# Editing a nanobody against a bacterial carrier domain-containing protein

Target, a bacterial carrier domain-containing protein (possibly just one domain of it): MTTEQAHSPRAISVDEALAWVAEMFEEPRENVQAATPRDEIPAWDSLGQLVLMAQLDERFGIRLTEAELPGLKSVQDILDVLQRHDRLTDGSLRTSA

Starting binder, a nanobody of 124 residues: QVQLQESGGGLVQAGGSLRLSCAASGRISGILAMGWFRQAPGKEREFVATVFPRSGQLVYADFVKGRFTLSRDNAKNMVYLQMNSLKPEDTAVYYCGALGLGSSSIRRSAGFYWGQGTQVTVSS

Co-folded model of the target and the binder:
């Protein structure tokens, strides 16, 4: 079977994205799920937000607009950004998490 | 490693203006974000404004929106913070800060570089 690379060379799975979020914010992987709100991630303060933006730009080539910044209130919002930019290999799957 | 040098602080009357400058040198190709933070006595260092060099995107904290303008000179690896309509609550030490590529493995404990800071004092 001929399989191209996952949709984008920068694309990752949802599970890989959750692991990346956990590592970035220094949280145990099990504490980070799609529904996890920003308020439950202590490292996601103003400096952590800057790290997130820098990694979105550097790793994924994603530039958040000023309108999108206030909308980052949960891990799901990070996943939605990745999905909008075709950076999730399995992002079309809808899960109730 | 990255070295950051601030200048432009001082004493200014409420309603006045200052322009801060930050020069970056060293391994500057690895800078992912560069900008300004501030720290008032007894408070944690807080974000003011930053640029992401790859995209050119500028981001401002809500409390300074409309009063401060970040700009840069890529040829000289400089960022500037034009601060207008200054208020006494803007009094703080202003730090130039940079986030480097080496921070990707342990982001909060590595890869942030800080200048020595420049004092901004706004009198009423």
């Amino acid at each position: 079977m001929t399989t191209e690379q996952a949709h984008s060379p920068r694309a990752i799975s949802v599970d890989e994205a959750l692991a990346w979020v956990a590592e970035m914010f220094e949280e145990p992987r099990e504490n980070v799920q799609a529904a996890t709100p920003r308020d439950e991630i202590p490292a996601w303060d103003s400096l952590g937000q800057l790290v997130l933006m820098a990694q979105l730009d550097e790793r994924f080539g994603i530039r958040l607009t000023e309108a999108e910044l206030p909308g980052l209130k949960s891990v799901q919002d990070i996943l939605d950004v990745l999905q909008r930019h075709d950076r999730l290999t399995d992002g079309s799957l809808r899960t109730s998490a | 490693q990255v070295q950051l040098q601030e200048s432009g602080g001082g004493l200014v009357q409420a309603g006045g203006s200052l322009r801060l400058s930050c020069a970056a040198s060293g391994r500057i190709s690895g800078i992912l974000a560069m900008g300004w933070f501030r720290q008032a006595p007894g408070k944690e260092r807080e974000f003011v404004a930053t640029v992401f060099p790859r995209s050119g995107q500028l981001v401002y904290a809500d409390f300074v929106k409309g009063r401060f303008t970040l700009s840069r000179d890529n040829a000289k690896n400089m960022v500037y913070l034009q601060m207008n309509s200054l208020k006494p609550e803007d009094t703080a030490v202003y730090y130039c800060g940079a986030l480097g590529l080496g921070s990707s493995s342990i982001r909060r404990s590595a890869g942030f570089y800080w200048g020595q800071g420049t004092q901004v004092t706004v009198s009423s």

The site is largely helical. Its hydrophobic patch of Leu47, Leu50, Val51, Met53 and Ala54 is accompanied by acidic residues, including Glu23, Glu26, Asp45, Asp57 and Glu58, and by Arg63 in a loop. The starting nanobody covers the patch with Phe37, Phe47, Phe52, Leu99 and Phe112, drawn from its framework and its binding loops (CDRs).

Residues are numbered sequentially along each chain, without an antibody numbering scheme. Every edit is in the nanobody, and each mutant is compared with the parent sequence, the best design up to that point. All structures and outcomes here are model predictions, and experiments might show something different.

## Arg54 to Thr and Phe112 to Ser

What happens when Arg54 in CDR2 becomes Thr and Phe112 in CDR3 becomes Ser? The mutant scores below the parent sequence. Arg54 hydrogen-bonds to the backbone of target Asp57 and Glu58, whereas Thr finds no lasting contact. Phe112 lies against target Leu47 and Val51, while Ser only grazes Leu47. Either loss could be responsible.

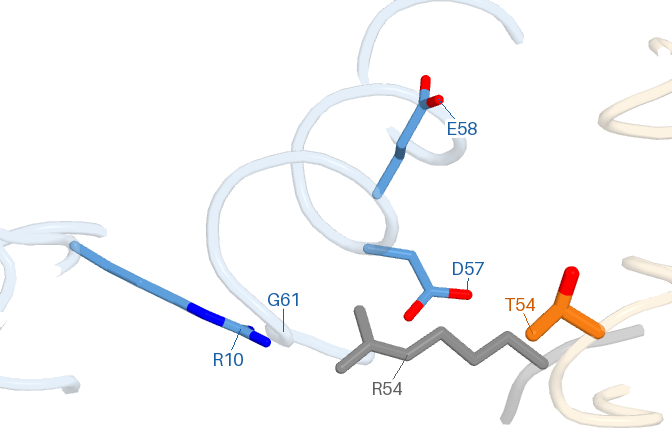
Arg54 to Thr near target Arg10, Asp57 and Glu58, with the old side chain gray, the new one orange and target residues blue. These views use one predicted model apiece and draw its polar contacts as dashes; the description keeps to bonds found in a majority of the models.

## Ile106 to Asn

How does the design respond to Asn in place of Ile106 in CDR3? It scores about level with the parent sequence, which stays. Ile has no stable contact here, and Asn adds a hydrogen bond to target Gln55. That bond may do little more than replace the ones both amides make with water.

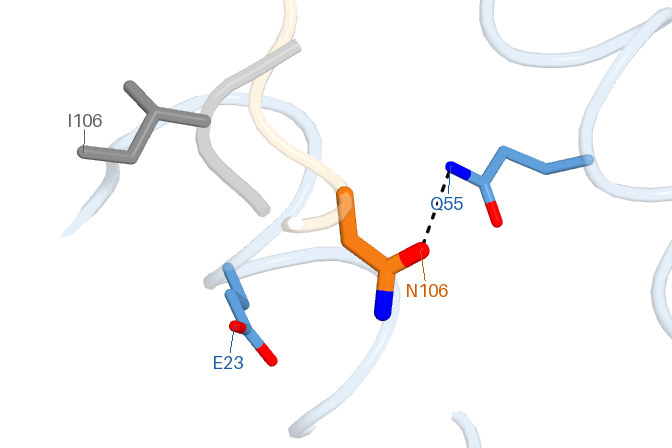
Ile106 to Asn near target Glu23 and Gln55, with the old binder overlaid on the new pose.

## Phe52 to Leu

What follows from changing Phe52 in CDR2 to Leu? Predicted binding is about the same, and Phe stays. The ring rests on target Leu50, Met53 and Ala54, while Leu only brushes the first two. Binder Ala33 takes up contact with target Leu50 as binder Phe47 loses it, so local repacking may compensate.

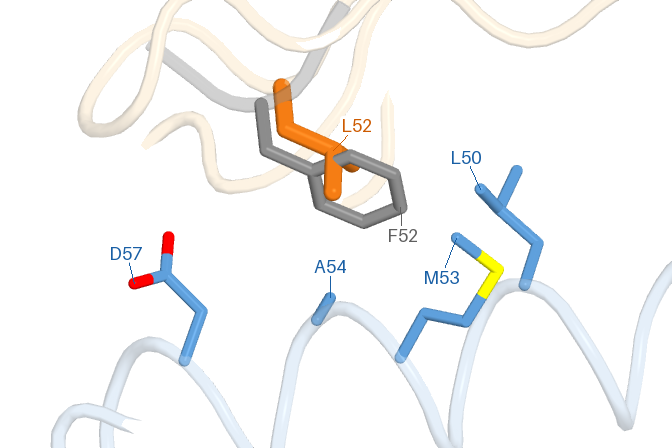
Phe52 to Leu beside target Leu50, Met53 and Ala54.

## Phe52 to Glu, Arg54 to Asn and Arg108 to Lys

How does a mutant with Glu52 and Asn54 in CDR2 and Lys108 in CDR3 compare? It scores far below the parent sequence. Its placement is too uncertain for new contacts to be read. Glu would bring charge to the hydrophobic patch, Asn shortens the reach toward target Asp57, and Lys alters the group that forms a salt bridge with target Asp45. Any of these could contribute.

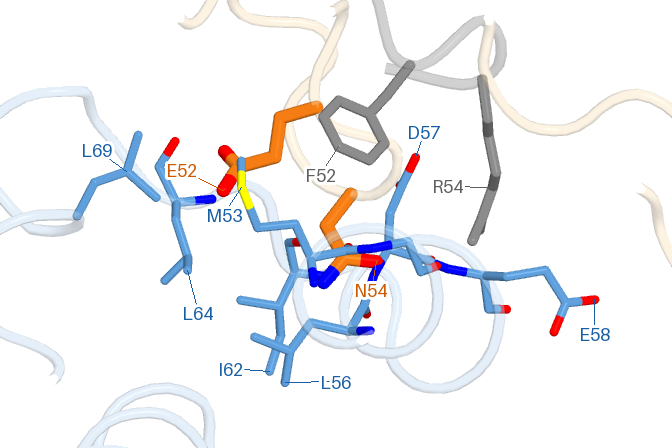
Phe52 to Glu and Arg54 to Asn near target Met53, Ala54, Asp57 and Glu58, with the mutant overlaid on the earlier design's pose.

## Arg107 to Tyr

What does Tyr do in place of Arg107 in CDR3? The mutant scores much like the parent sequence and is not kept. Arg only skims target Glu23, Met24, Glu26, Val51 and Gln55. Tyr settles against Glu26, apparently trading several glancing contacts for a modest one.

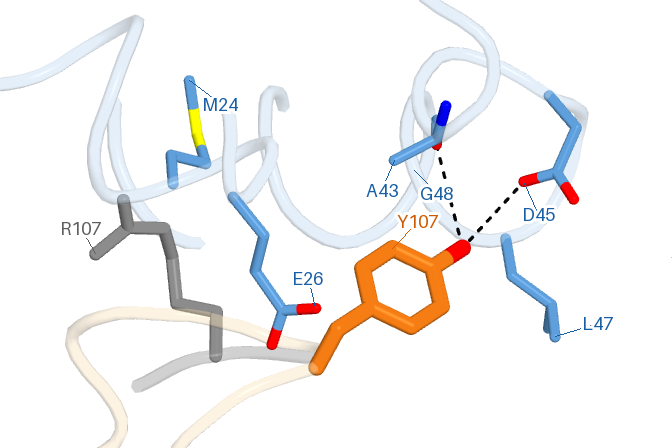
Arg107 to Tyr near target Met24, Glu26 and Asp45, with the old binder overlaid on the new pose.

## Arg107 to Phe

And if Arg107 becomes Phe? Again predicted binding hardly moves, and the parent sequence stands. Phe holds no consistent contact with the target, which suggests that the light touches of Arg107 contribute little in this design.

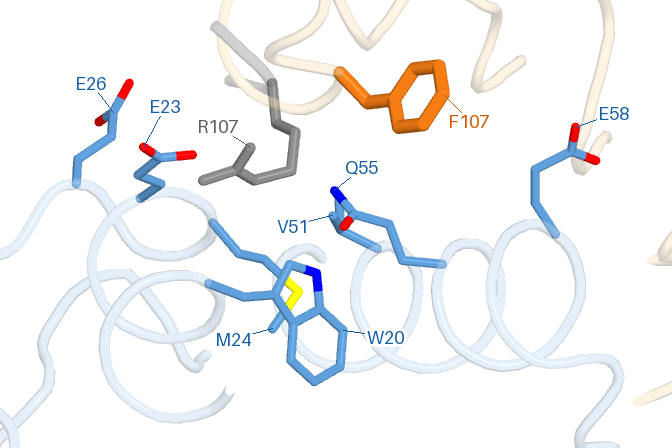
Arg107 to Phe near target Glu23, Met24, Glu26 and Gln55.

## Phe112 to Trp

What is the effect of changing Phe112 to Trp? This mutant is predicted to bind more tightly and becomes the parent sequence. Trp keeps the contacts of Phe with target Leu47 and Val51 and also reaches Leu50, while binder Arg108 gains packing against target Asp45. The broader ring probably covers the hydrophobic patch more fully.

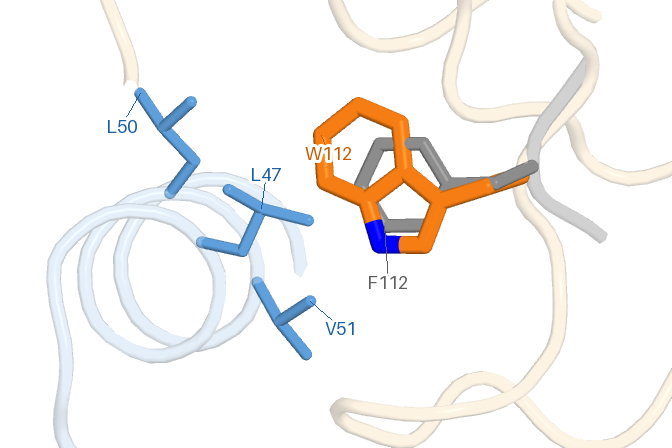
Phe112 to Trp beside target Leu47, Leu50 and Val51.

## Phe52 to Leu and Ser105 to Thr

How does Phe52 to Leu fare alongside Ser105 to Thr in CDR3? The pair scores below the parent sequence. Leu52 keeps the ring's contacts with target Leu50, Met53 and Ala54, and Thr105 sits closer against target Glu23 than Ser does. Binder Ile106 gains contact with target Gln55, and binder Leu32 loses target Ala54. These shifts do not clearly explain the drop.

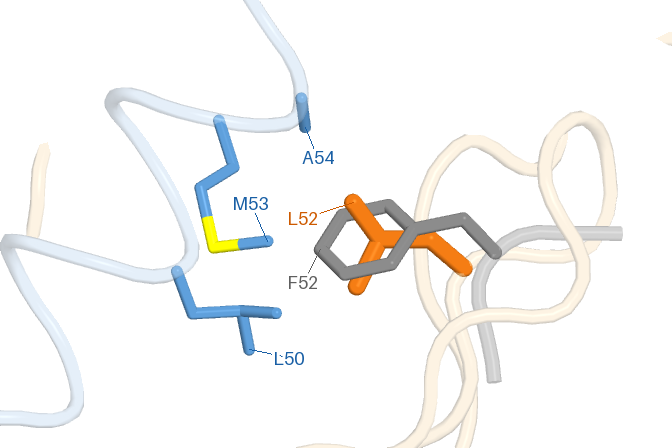
Phe52 to Leu beside target Leu50, Met53 and Ala54.

## Ser55 to Asn and Leu101 to Arg

What comes of changing Ser55 in CDR2 to Asn and Leu101 in CDR3 to Arg? The mutant scores above the parent sequence, so both edits carry forward. Asn55 keeps Ser's contact with target Arg63 and adds a backbone hydrogen bond to it. Leu101 merely leans on target Glu58, whereas Arg forms a salt bridge with it, as binder Arg54 gives up its own bridge to that residue. Both edits suit their polar surroundings, and the credit cannot be divided.

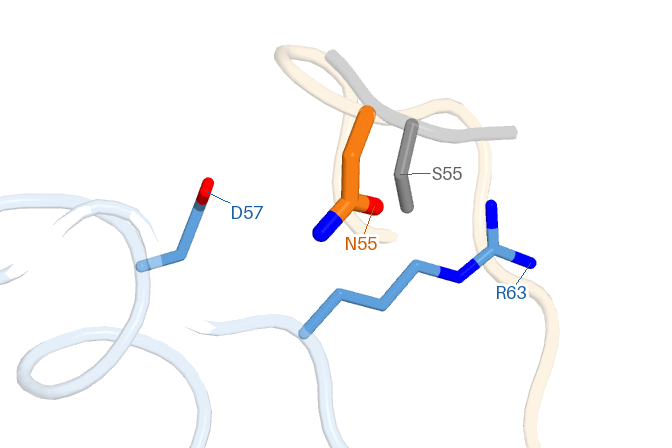
Ser55 to Asn beside target Asp57 and Arg63.

## Arg107 to Thr

How does Thr compare with Arg at position 107? The two score about alike, and Arg stays. In this parent sequence Arg107 lies against target Glu23 and forms a salt bridge with Glu26. Thr touches both, adds Met24, and replaces the bridge with a hydrogen bond, in what seems an even exchange.

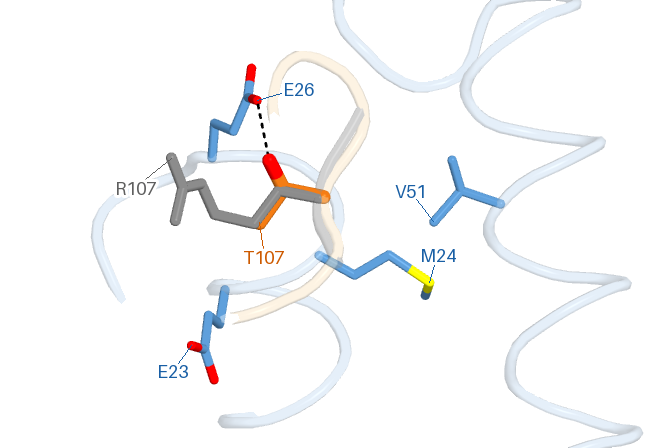
Arg107 to Thr beside target Glu23, Met24 and Glu26.

## Arg54 to Met and Arg107 to Ile

What if Arg54 becomes Met and Arg107 becomes Ile? The mutant is predicted to bind more weakly. Met54 loses the salt bridge and hydrogen bond to target Asp57, though binder Asn55 picks up a bond there. Ile107 makes only faint contacts, and binder Ser105 and Ser109 lose hydrogen bonds to target Glu23 and Glu26. Since position 107 tolerates other edits, Arg54 is the likelier loss, but it is not tested alone.

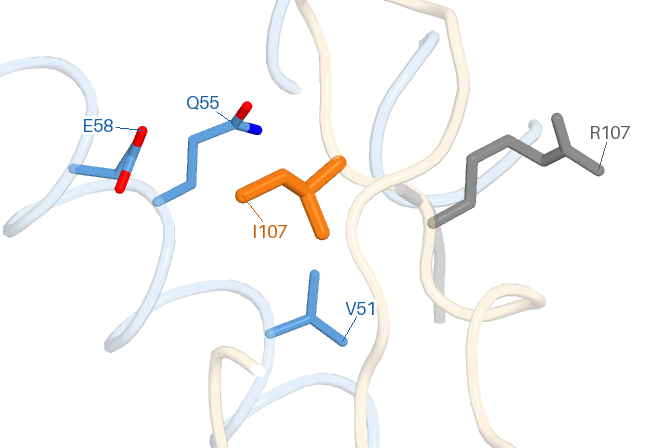
Arg107 to Ile near target Val51, Gln55 and Glu58, with the old binder overlaid on the new pose.

## Leu99 to Val and Arg101 to Tyr

Where do Leu99 to Val and Arg101 to Tyr, both in CDR3, leave the design? It scores below the parent sequence. The shorter Val99 no longer reaches target Val51 and just grazes Ala54. Tyr101 trades the salt bridge with target Glu58 for a faint touch. A hydrophobic contact and a charge pair vanish together, so either may matter.

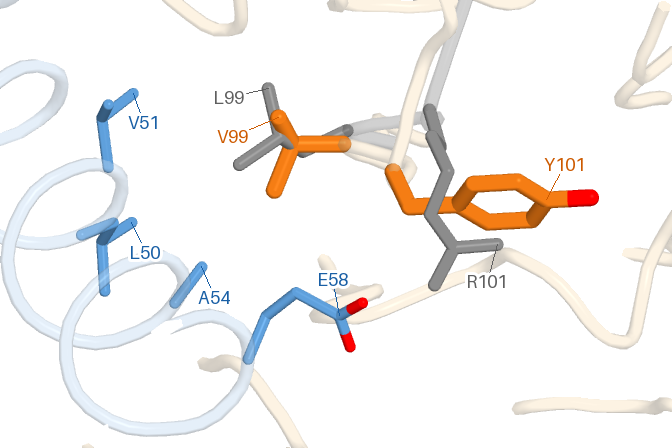
Leu99 to Val and Arg101 to Tyr near target Val51, Ala54 and Glu58.

## Leu32 to Phe and Asn55 to Arg

What results from changing Leu32 in CDR1 to Phe and Asn55 to Arg? Much weaker binding is predicted. Phe32 presses on target Ala54 and Glu58, which Leu only brushes. Arg55 forms a salt bridge with target Asp57, but loses Asn's backbone hydrogen bond to target Arg63 and puts a positive charge beside it. Binder Arg54 also loses its bond to the Asp57 backbone. Repulsion or crowding may outweigh the new contacts.

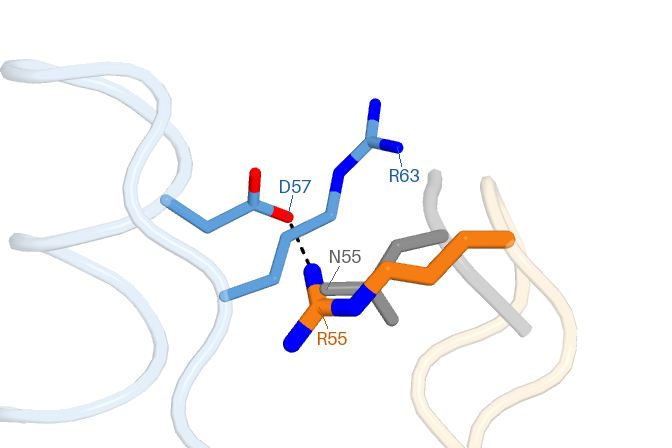
Asn55 to Arg beside target Asp57 and Arg63.

## Ala33 to Val, Arg107 to Thr and Ala110 to Val

How does the design fare with Val33 in CDR1 plus Thr107 and Val110 in CDR3? It scores above the parent sequence, and all three edits are kept. Val33 lightly touches target Leu50 and Ala54, where Ala has no regular contact. Thr107 hydrogen-bonds to target Glu26 in place of the salt bridge, and Val110 skims Glu26 as Ala does.

Thr107 alone changes little, so the gain presumably needs at least one valine. The contacts do not show why, and some are even lost, including the backbone bond between binder Asn55 and target Arg63.

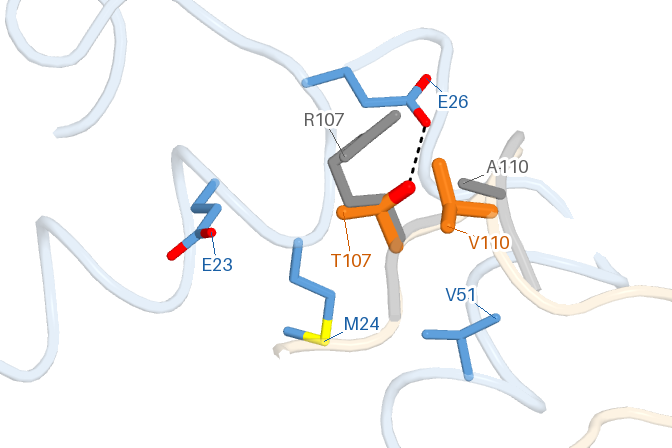
Arg107 to Thr and Ala110 to Val near target Glu23, Met24 and Glu26.

## Phe52 to Leu, Gln57 to Met and Ile106 to Asn

What happens when Phe52 to Leu and Ile106 to Asn accompany Gln57 to Met in CDR2? The mutant scores far below the parent sequence. Leu52 retains only target Met53. Met57 lies against target Met53 and Thr65 but cannot replace Gln's hydrogen bond to the backbone of target Leu64. Asn106 loses Ile's backbone bond to target Gln55. Leu52 and Asn106 are each neutral in the starting design, which points to Met57 or to losses that add up in this background.

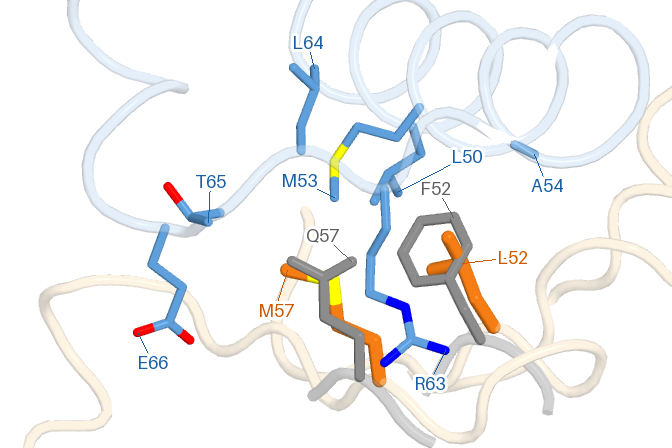
Gln57 to Met and Phe52 to Leu near target Leu50, Met53, Arg63, Leu64 and Thr65.

## Asn55 to Lys, Leu99 to Tyr and Arg108 to Phe

What do Lys55, Tyr99 and Phe108 do together? The mutant is predicted to bind far more weakly. Lys55 leaves target Arg63 for a salt bridge with Asp57. Tyr99 keeps target Val51 and adds Ala54 and a hydrogen bond to Gln55. Phe108 only grazes target Leu47, giving up Arg's salt bridge to Asp45, packing on Ala43 and backbone bond with Met24. Binder residues 106, 107 and 109 lose contacts too, so Arg108 may anchor the loop, though no mutant isolates it.

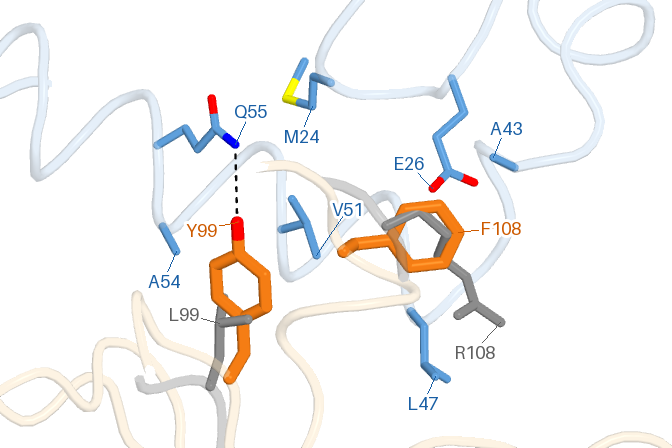
Arg108 to Phe and Leu99 to Tyr near target Met24, Ala43, Leu47, Val51 and Gln55.

## Phe52 to Leu and Trp112 to Phe

How does Phe52 to Leu combine with Trp112 to Phe? The result scores far below the parent sequence. Leu52 keeps target Met53 but loses Leu50 and Ala54, while Phe112 keeps target Leu47 and Val51 but also loses Leu50. Shrinking both side chains probably leaves the patch poorly covered around Leu50.

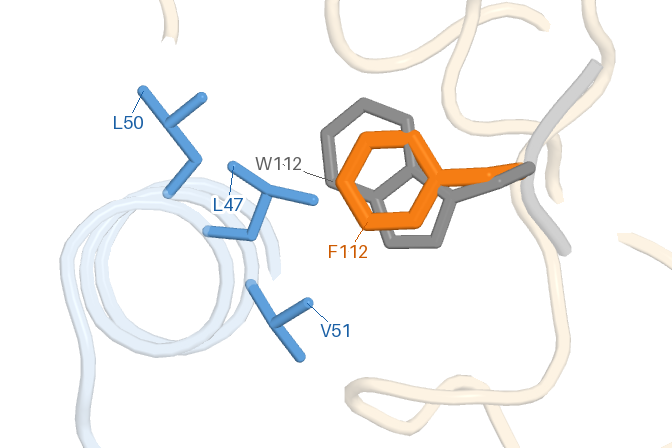
Trp112 to Phe beside target Leu47, Leu50 and Val51.

## Ser105 to Gly

What does changing Ser105 to Gly do? The mutant scores about the same, and the parent sequence is retained. Ser only brushes target Glu23, and Gly has no lasting contact. Binder Asn55 also slips off target Arg63, with no evident cost.

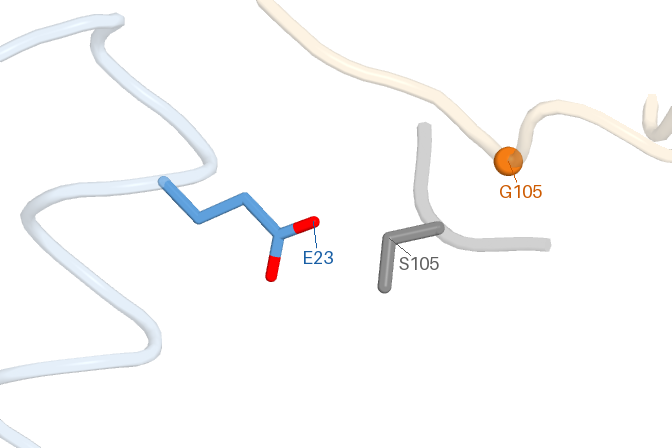
Ser105 to Gly near target Glu23.

## The resulting design

The best design carries Ala33 to Val, Ser55 to Asn, Leu101 to Arg, Arg107 to Thr, Ala110 to Val and Phe112 to Trp. It scores far above the start, and its interface is predicted with confidence.

Its sequence: QVQLQESGGGLVQAGGSLRLSCAASGRISGILVMGWFRQAPGKEREFVATVFPRNGQLVYADFVKGRFTLSRDNAKNMVYLQMNSLKPEDTAVYYCGALGRGSSSITRSVGWYWGQGTQVTVSS

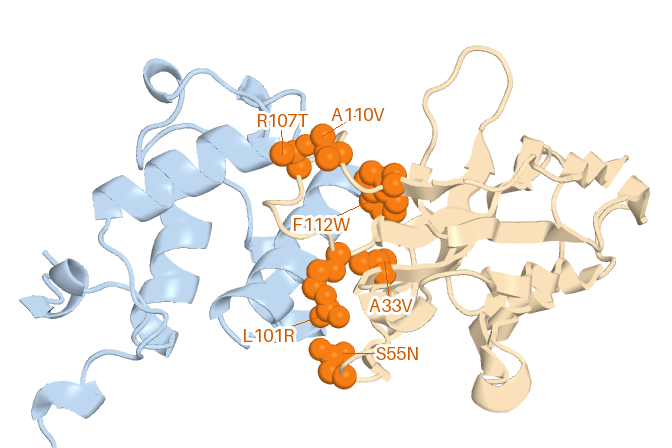
The final complex, with the target pale blue, the binder pale orange and side chains that differ from the start as orange spheres.

## What this target wants from a binder

The predictions favor broad hydrophobic cover over target Leu47, Leu50, Val51, Met53 and Ala54. Trp at binder position 112 has the clearest support, since it improves the design on its own. Phe52, Leu99 and framework Phe37, Phe47 and Trp114 complete the cover. Leu is tolerated at 52 as a lone edit to the starting design, but every combination containing it scores below its parent sequence.

Around the patch, the predictions favor binder Arg54, Arg101 and Arg108 opposite target Asp57, Glu58 and Asp45. They also favor neutral polar residues near target Arg63: Asn55, and Gln57 with its bond to the Leu64 backbone. This evidence comes from combined edits, as does that for Val33 and Val110. Binder positions 105 to 107 accept the single edits tried there.

The changes to avoid appear to be shrinking the side chains over the patch, placing charge on it, removing the arginines at 54, 101 and 108, and putting Arg or Lys at binder position 55. An extra salt bridge or hydrogen bond does not by itself ensure tighter predicted binding.